Designing a nanobody against bacterial D-ribose pyranase

The target is bacterial D-ribose pyranase: MKKDGILNTNLISEVAAIGHTQYLVIGDAGLPIPKGVNVLDISLTKGVPGFMQVLEAVNEELVSEAYILAEEIKEGNRELETQVHELLKEQPVTYVPHEEFKKLTEEAQVIVRTGETSSFANIILVAGVNF

The starting design is a nanobody (VHH): QLQLVESGGGLVQAGGSLRLSCTASGSTSAMGWFRQGPGKEREFVAVIITVGDFTYYVDSVKGRFTISRDNAKNTLYLQMNSLKSEDTAVYYCAAKLSARDDSFDYWGKGTRVTVSS

All structures and binding effects here are computed, and none is measured. Numbering runs sequentially along each chain and follows no antibody scheme. Target residues are labeled as such, and all others belong to the binder.

In the starting model, the CDR2 loop and nearby framework supply mostly nonpolar packing. Phe54 lies across target Ala66, Pro92, Val93, Thr94 and Val126, while Val51 meets target Ile68 and Leu104. Ile49 rests on target Thr21, Tyr56 on target Glu65, and Phe44 on target His20, Val129 and Phe131.

CDR3 supplies the hydrogen bonds. Lys96 bonds to target Thr21 and the backbone of target His20. Asp102 and the backbones of Arg100 and Asp101 converge on target Gln22. Ala99 sits against target Tyr23 and Glu107, bonding to the latter through its own backbone. Arg100 lies against target Val37 and Glu107 and bonds to the target backbone at Glu106 and Glu107.

Each round modifies the parent sequence, meaning the best design so far, and is compared with it.

1. Phenylalanine 54 to valine, lysine 96 to serine and aspartate 102 to threonine together rank far lower. The variant has no reliable pose, so any explanation is an inference from the parent's contacts. Valine would cover less of the nonpolar patch, and serine is probably too short to reach target His20 and Thr21.

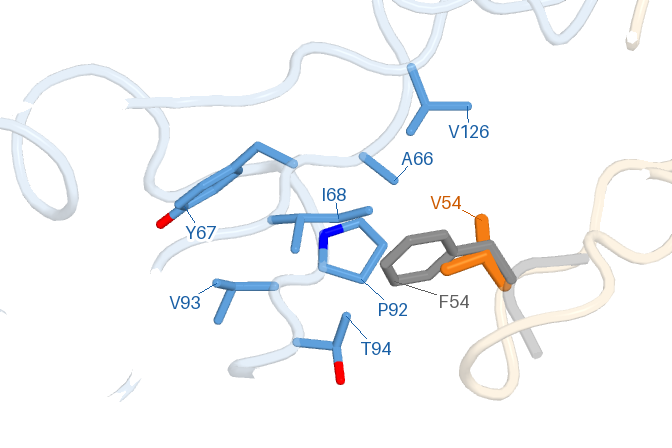
Phenylalanine 54 to valine is overlaid on the parent pose near target Ala66, Pro92 and Val126, with the old side chain gray, the new one orange and target residues blue. Here and below, any dashes link polar atoms that lie close in one sampled model; the text counts only contacts that most of the models share.

2. Isoleucine 49 to phenylalanine, phenylalanine 54 to methionine and alanine 99 to glutamate come out far behind in the prediction. No dependable complex emerges. Glu99 would bring a negative charge beside target Glu107, and methionine gives up a flat packing surface, so either may contribute.

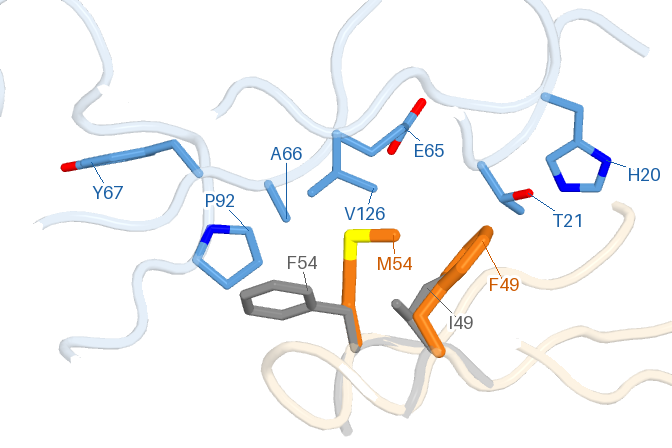
Phenylalanine 54 to methionine and isoleucine 49 to phenylalanine are overlaid on the parent pose near target Thr21, Ala66 and Val126.

3. Isoleucine 49 to phenylalanine, valine 51 to glycine, serine 98 to histidine and alanine 99 to glutamate are strongly disfavored by the calculation. The binder's placement is uncertain. The possible repulsion at position 99 recurs, and glycine leaves no side chain to meet target Ile68 and Leu104.

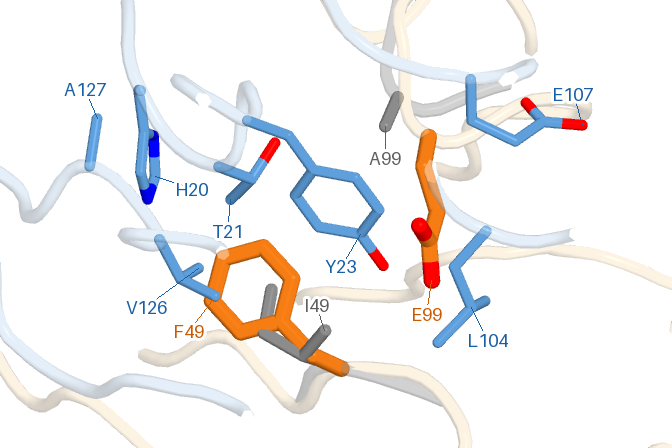
Alanine 99 to glutamate and isoleucine 49 to phenylalanine are drawn on the parent pose with target Thr21, Tyr23 and Glu107.

4. Threonine 50 to valine, phenylalanine 54 to methionine, lysine 96 to glutamate and alanine 99 to glycine are predicted to weaken binding greatly. The model settles on no clear pose. Thr50 has no stable contact to lose, but glutamate cannot donate the hydrogen bonds that Lys96 makes to target His20 and Thr21, which is one plausible cost.

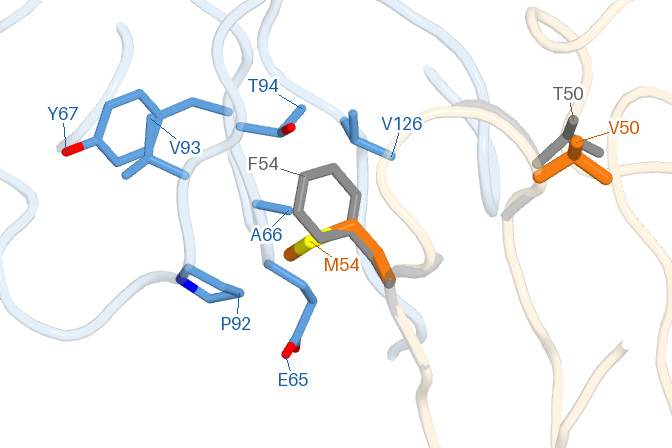
Phenylalanine 54 to methionine and threonine 50 to valine are placed on the parent pose beside target Ala66, Pro92 and Thr94.

5. Valine 51 to tyrosine, serine 98 to threonine, aspartate 102 to alanine and phenylalanine 104 to histidine rank much lower. The new contacts cannot be read reliably. Tyrosine may be too large beside target Ile68 and Leu104, and an alanine side chain cannot hydrogen-bond to target Gln22.

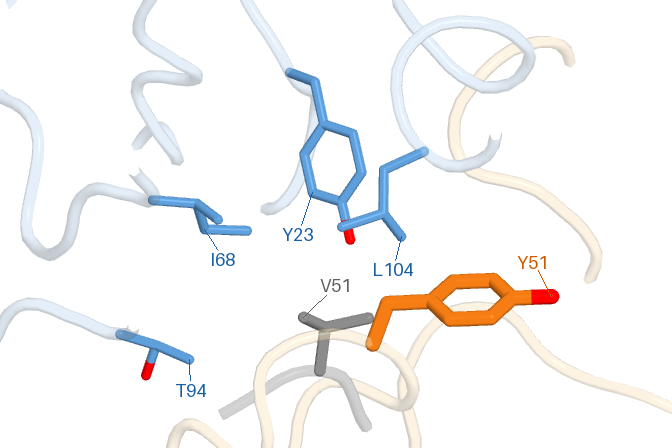
Valine 51 to tyrosine is shown with target Tyr23, Ile68, Thr94 and Leu104.

6. Valine 51 to isoleucine, aspartate 102 to asparagine and phenylalanine 104 to tyrosine are predicted to be tolerated, ranking about level with the parent. Ile51 still meets target Ile68 and Leu104. Asn102 keeps the bond to target Gln22, suggesting that hydrogen bonding matters more here than charge. Tyr104 only grazes target His20 and Thr21, much as Phe104 grazes the latter. With no gain, these substitutions are not carried forward.

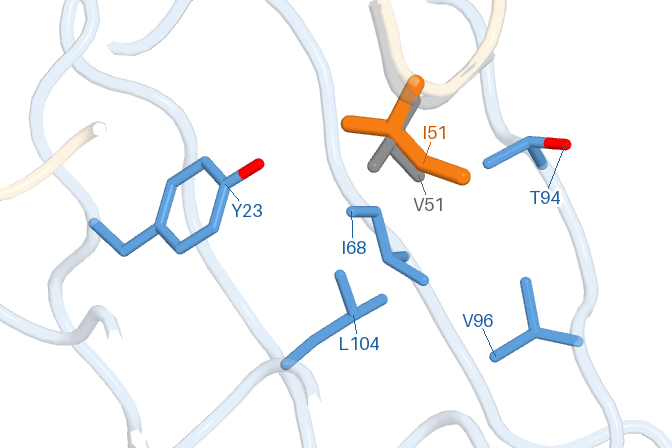
Valine 51 to isoleucine is shown among target Ile68, Val96 and Leu104.

7. Glycine 52 to glutamate, tyrosine 56 to histidine and serine 98 to histidine are predicted to be very damaging. No trustworthy pose results. The smaller His56 may pack less well against target Glu65, and although Gly52 only brushes target Thr94, the loop may need its flexibility.

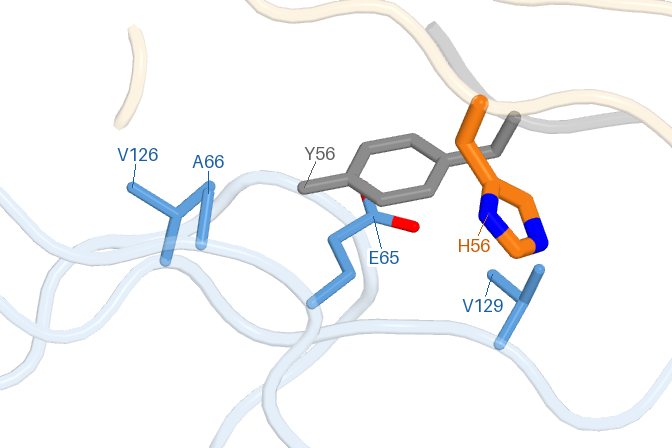
Tyrosine 56 to histidine appears with target Glu65, Ala66, Val126 and Val129.

8. With isoleucine 49 to serine, alanine 99 to tryptophan and arginine 100 to tyrosine, the design comes out far behind in the prediction. Its pose is unresolved. Tryptophan may crowd target Tyr23 and Glu107, tyrosine may not reproduce arginine's bond to the backbone of target Glu106, and serine offers target Thr21 less surface.

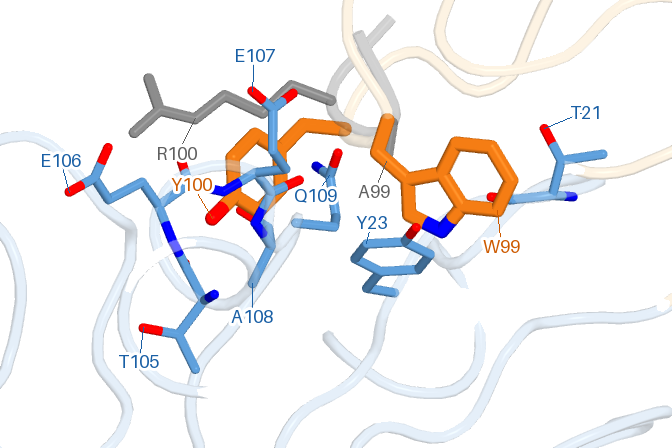
Arginine 100 to tyrosine and alanine 99 to tryptophan are overlaid on the parent pose near target Tyr23, Glu106 and Glu107.

9. Phenylalanine 54 to tryptophan, tyrosine 56 to glutamine and alanine 99 to serine rank lower. Again the binder cannot be placed with confidence. The larger indole may fit the Phe54 patch poorly, while glutamine removes the ring that lies against target Glu65.

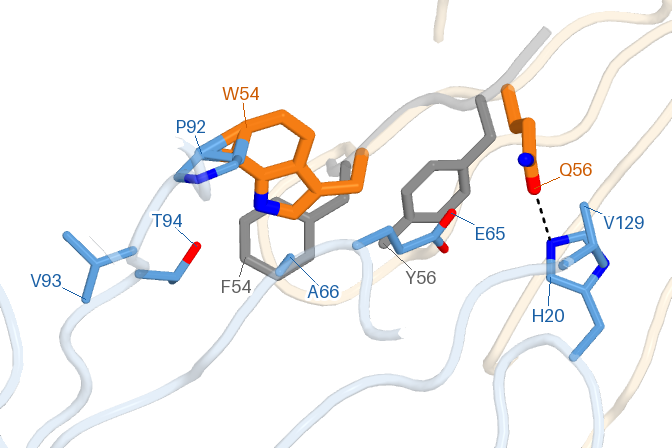
Phenylalanine 54 to tryptophan and tyrosine 56 to glutamine appear with target Glu65, Ala66 and Pro92.

10. Serine 98 to glycine, alanine 99 to proline and aspartate 101 to tyrosine are heavily disfavored by the calculation. There is no firm pose to inspect. Proline lacks a backbone NH, so it would probably forfeit the bond from Ala99 to target Glu107. A reshaped loop could also pull position 101 away from target Gln22.

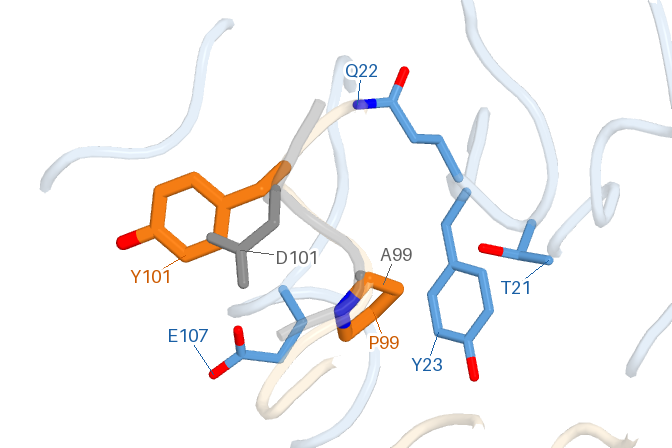
Alanine 99 to proline and aspartate 101 to tyrosine are shown with target Gln22, Tyr23 and Glu107.

11. Alanine 30 to isoleucine, phenylalanine 54 to methionine, serine 98 to tyrosine and aspartate 101 to histidine are predicted to weaken binding. The geometry of the complex is uncertain. Ala30 and Ser98 make only marginal contact in the parent, so losing the broad packing of Phe54 is a reasonable suspect, though no variant isolates it.

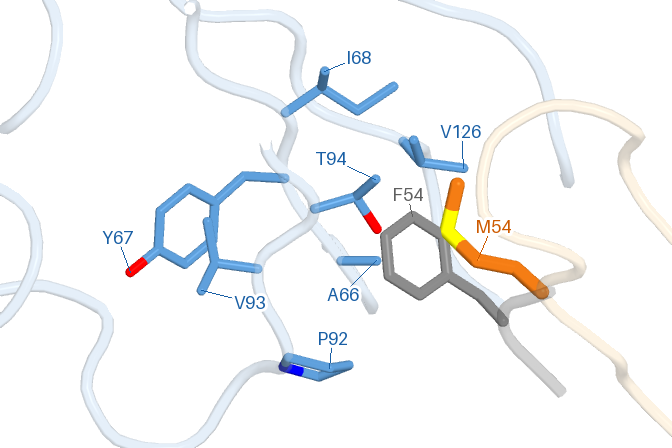
Phenylalanine 54 to methionine is shown against target Ala66, Pro92, Thr94 and Val126.

12. Isoleucine 49 to valine, tyrosine 56 to asparagine and arginine 100 to glutamate rank far lower. No convincing pose is found. The first two substitutions shrink side chains that touch target Thr21 and Glu65, and the third reverses a charge near target Glu106 and Glu107, where repulsion is plausible.

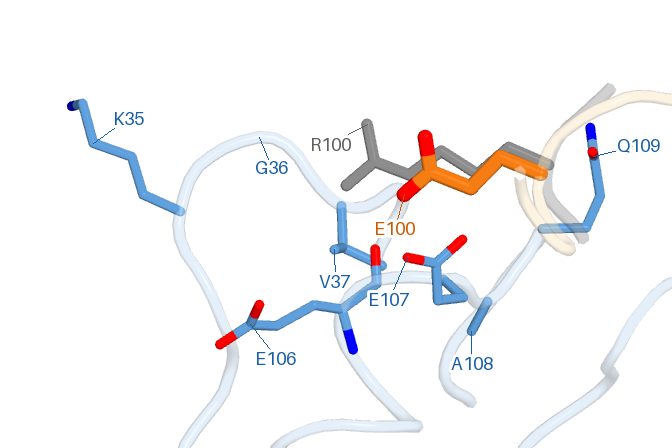
Arginine 100 to glutamate is drawn on the parent pose with target Val37, Glu106 and Glu107.

13. Alanine 99 to proline, aspartate 101 to arginine and phenylalanine 104 to glutamate are predicted to be severely damaging. The interface is again poorly defined. Proline threatens the backbone bond to target Glu107, and the altered charges may disturb CDR3 around target Gln22. The starting design is still the parent sequence.

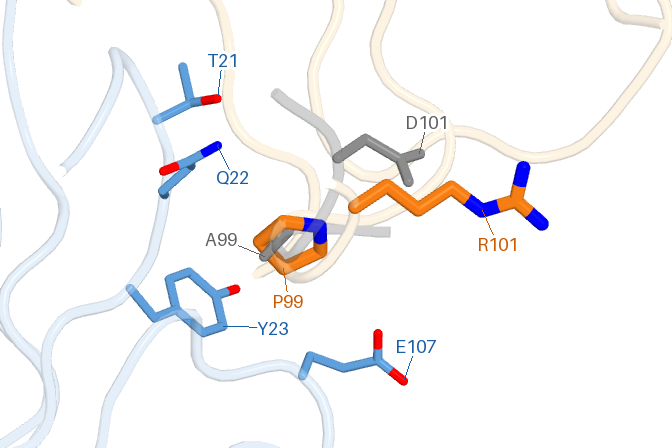
Alanine 99 to proline and aspartate 101 to arginine appear beside target Gln22, Tyr23 and Glu107.

14. Threonine 50 to serine, serine 98 to tyrosine, alanine 99 to isoleucine and phenylalanine 104 to tyrosine come out ahead in the prediction. Ile99 keeps the packing against target Tyr23 and Glu107 and extends it to target Thr21, which also replaces target Glu107 as the partner of its backbone hydrogen bond. Ser50 has no persistent contact, and Tyr98 and Tyr104 only skim the target. Meanwhile Arg100 loses its bonds to the target backbone at Glu106 and Glu107. The added packing may outweigh that loss, but the credit belongs to the set. All four substitutions enter the parent sequence.

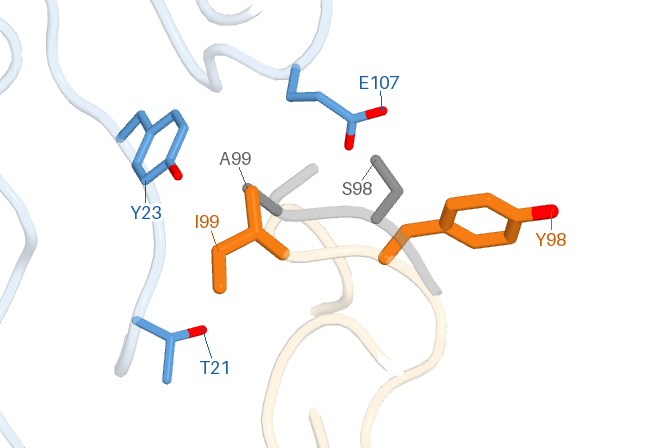
Alanine 99 to isoleucine and serine 98 to tyrosine are shown with target Thr21, Tyr23 and Glu107.

15. Serine 29 to histidine, isoleucine 49 to tyrosine and isoleucine 99 to alanine are predicted to strengthen binding greatly. In CDR1, where Ser29 has no stable contact, His29 bonds to the backbone of target Thr21 and lies against target Tyr23. Tyr49 retains contact with target Thr21, reaches target Glu65 and Val126, and hydrogen-bonds to that glutamate. Both rings combine packing with a polar group, which probably suits this mixed surface. Ala99 gives up target Thr21 and the packing against target Glu107, but recovers its backbone bond to the latter.

Elsewhere, Tyr56 gains a bond to the backbone of target Phe131, Tyr98 settles against target Glu107, and Arg100 regains its bond to the backbone of target Glu106, while Phe54 loses contact with target Val126. The three substitutions cannot be credited separately, and all are kept.

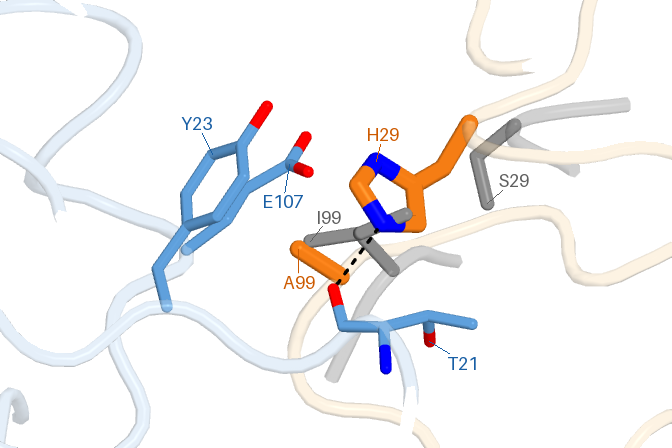
Isoleucine 99 to alanine and serine 29 to histidine are shown with target Thr21, Tyr23 and Glu107.

The best design overall comes from round 15: QLQLVESGGGLVQAGGSLRLSCTASGSTHAMGWFRQGPGKEREFVAVIYSVGDFTYYVDSVKGRFTISRDNAKNTLYLQMNSLKSEDTAVYYCAAKLYARDDSYDYWGKGTRVTVSS

It ranks far higher than the start, with a moderately confident predicted interface. Its new residues are His29, Tyr49, Ser50, Tyr98 and Tyr104.

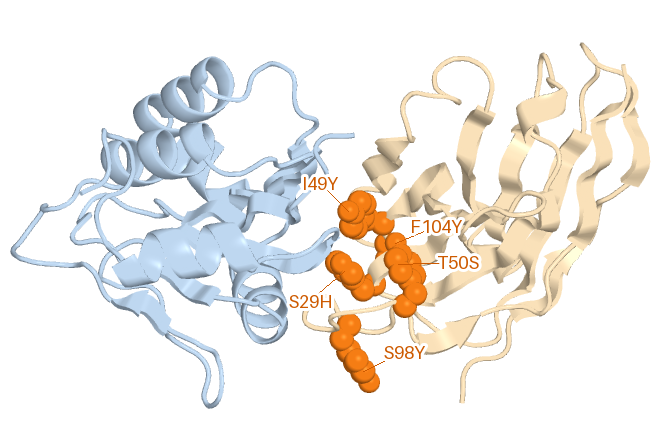
The final complex shows the target in pale blue and the binder in pale orange, with side chains that differ from the start as orange spheres.

Against this target, the predictions favor nonpolar packing beside a hydrogen-bond network. The packing comes from Phe54 on the patch around target Ala66 and Pro92, a medium aliphatic residue such as valine or isoleucine at 51, and Phe44, Tyr56 and Val58 near the target's C-terminus. The network uses a long donor at Lys96, aspartate or asparagine at 102 for target Gln22, Arg100 beside the target's glutamates, and the backbone of positions 99 to 101. Alanine or isoleucine fits at 99. The highest-ranked combination adds rings that can hydrogen-bond, His29 and Tyr49, around target Thr21, Tyr23 and Glu65.

The predictions disfavor combinations that replace Phe54, Tyr56, Lys96 or Arg100, put glycine or tyrosine at 51, or put glutamate, proline or tryptophan at 99. Because every round changes several residues at once, these warnings are less certain for any single substitution.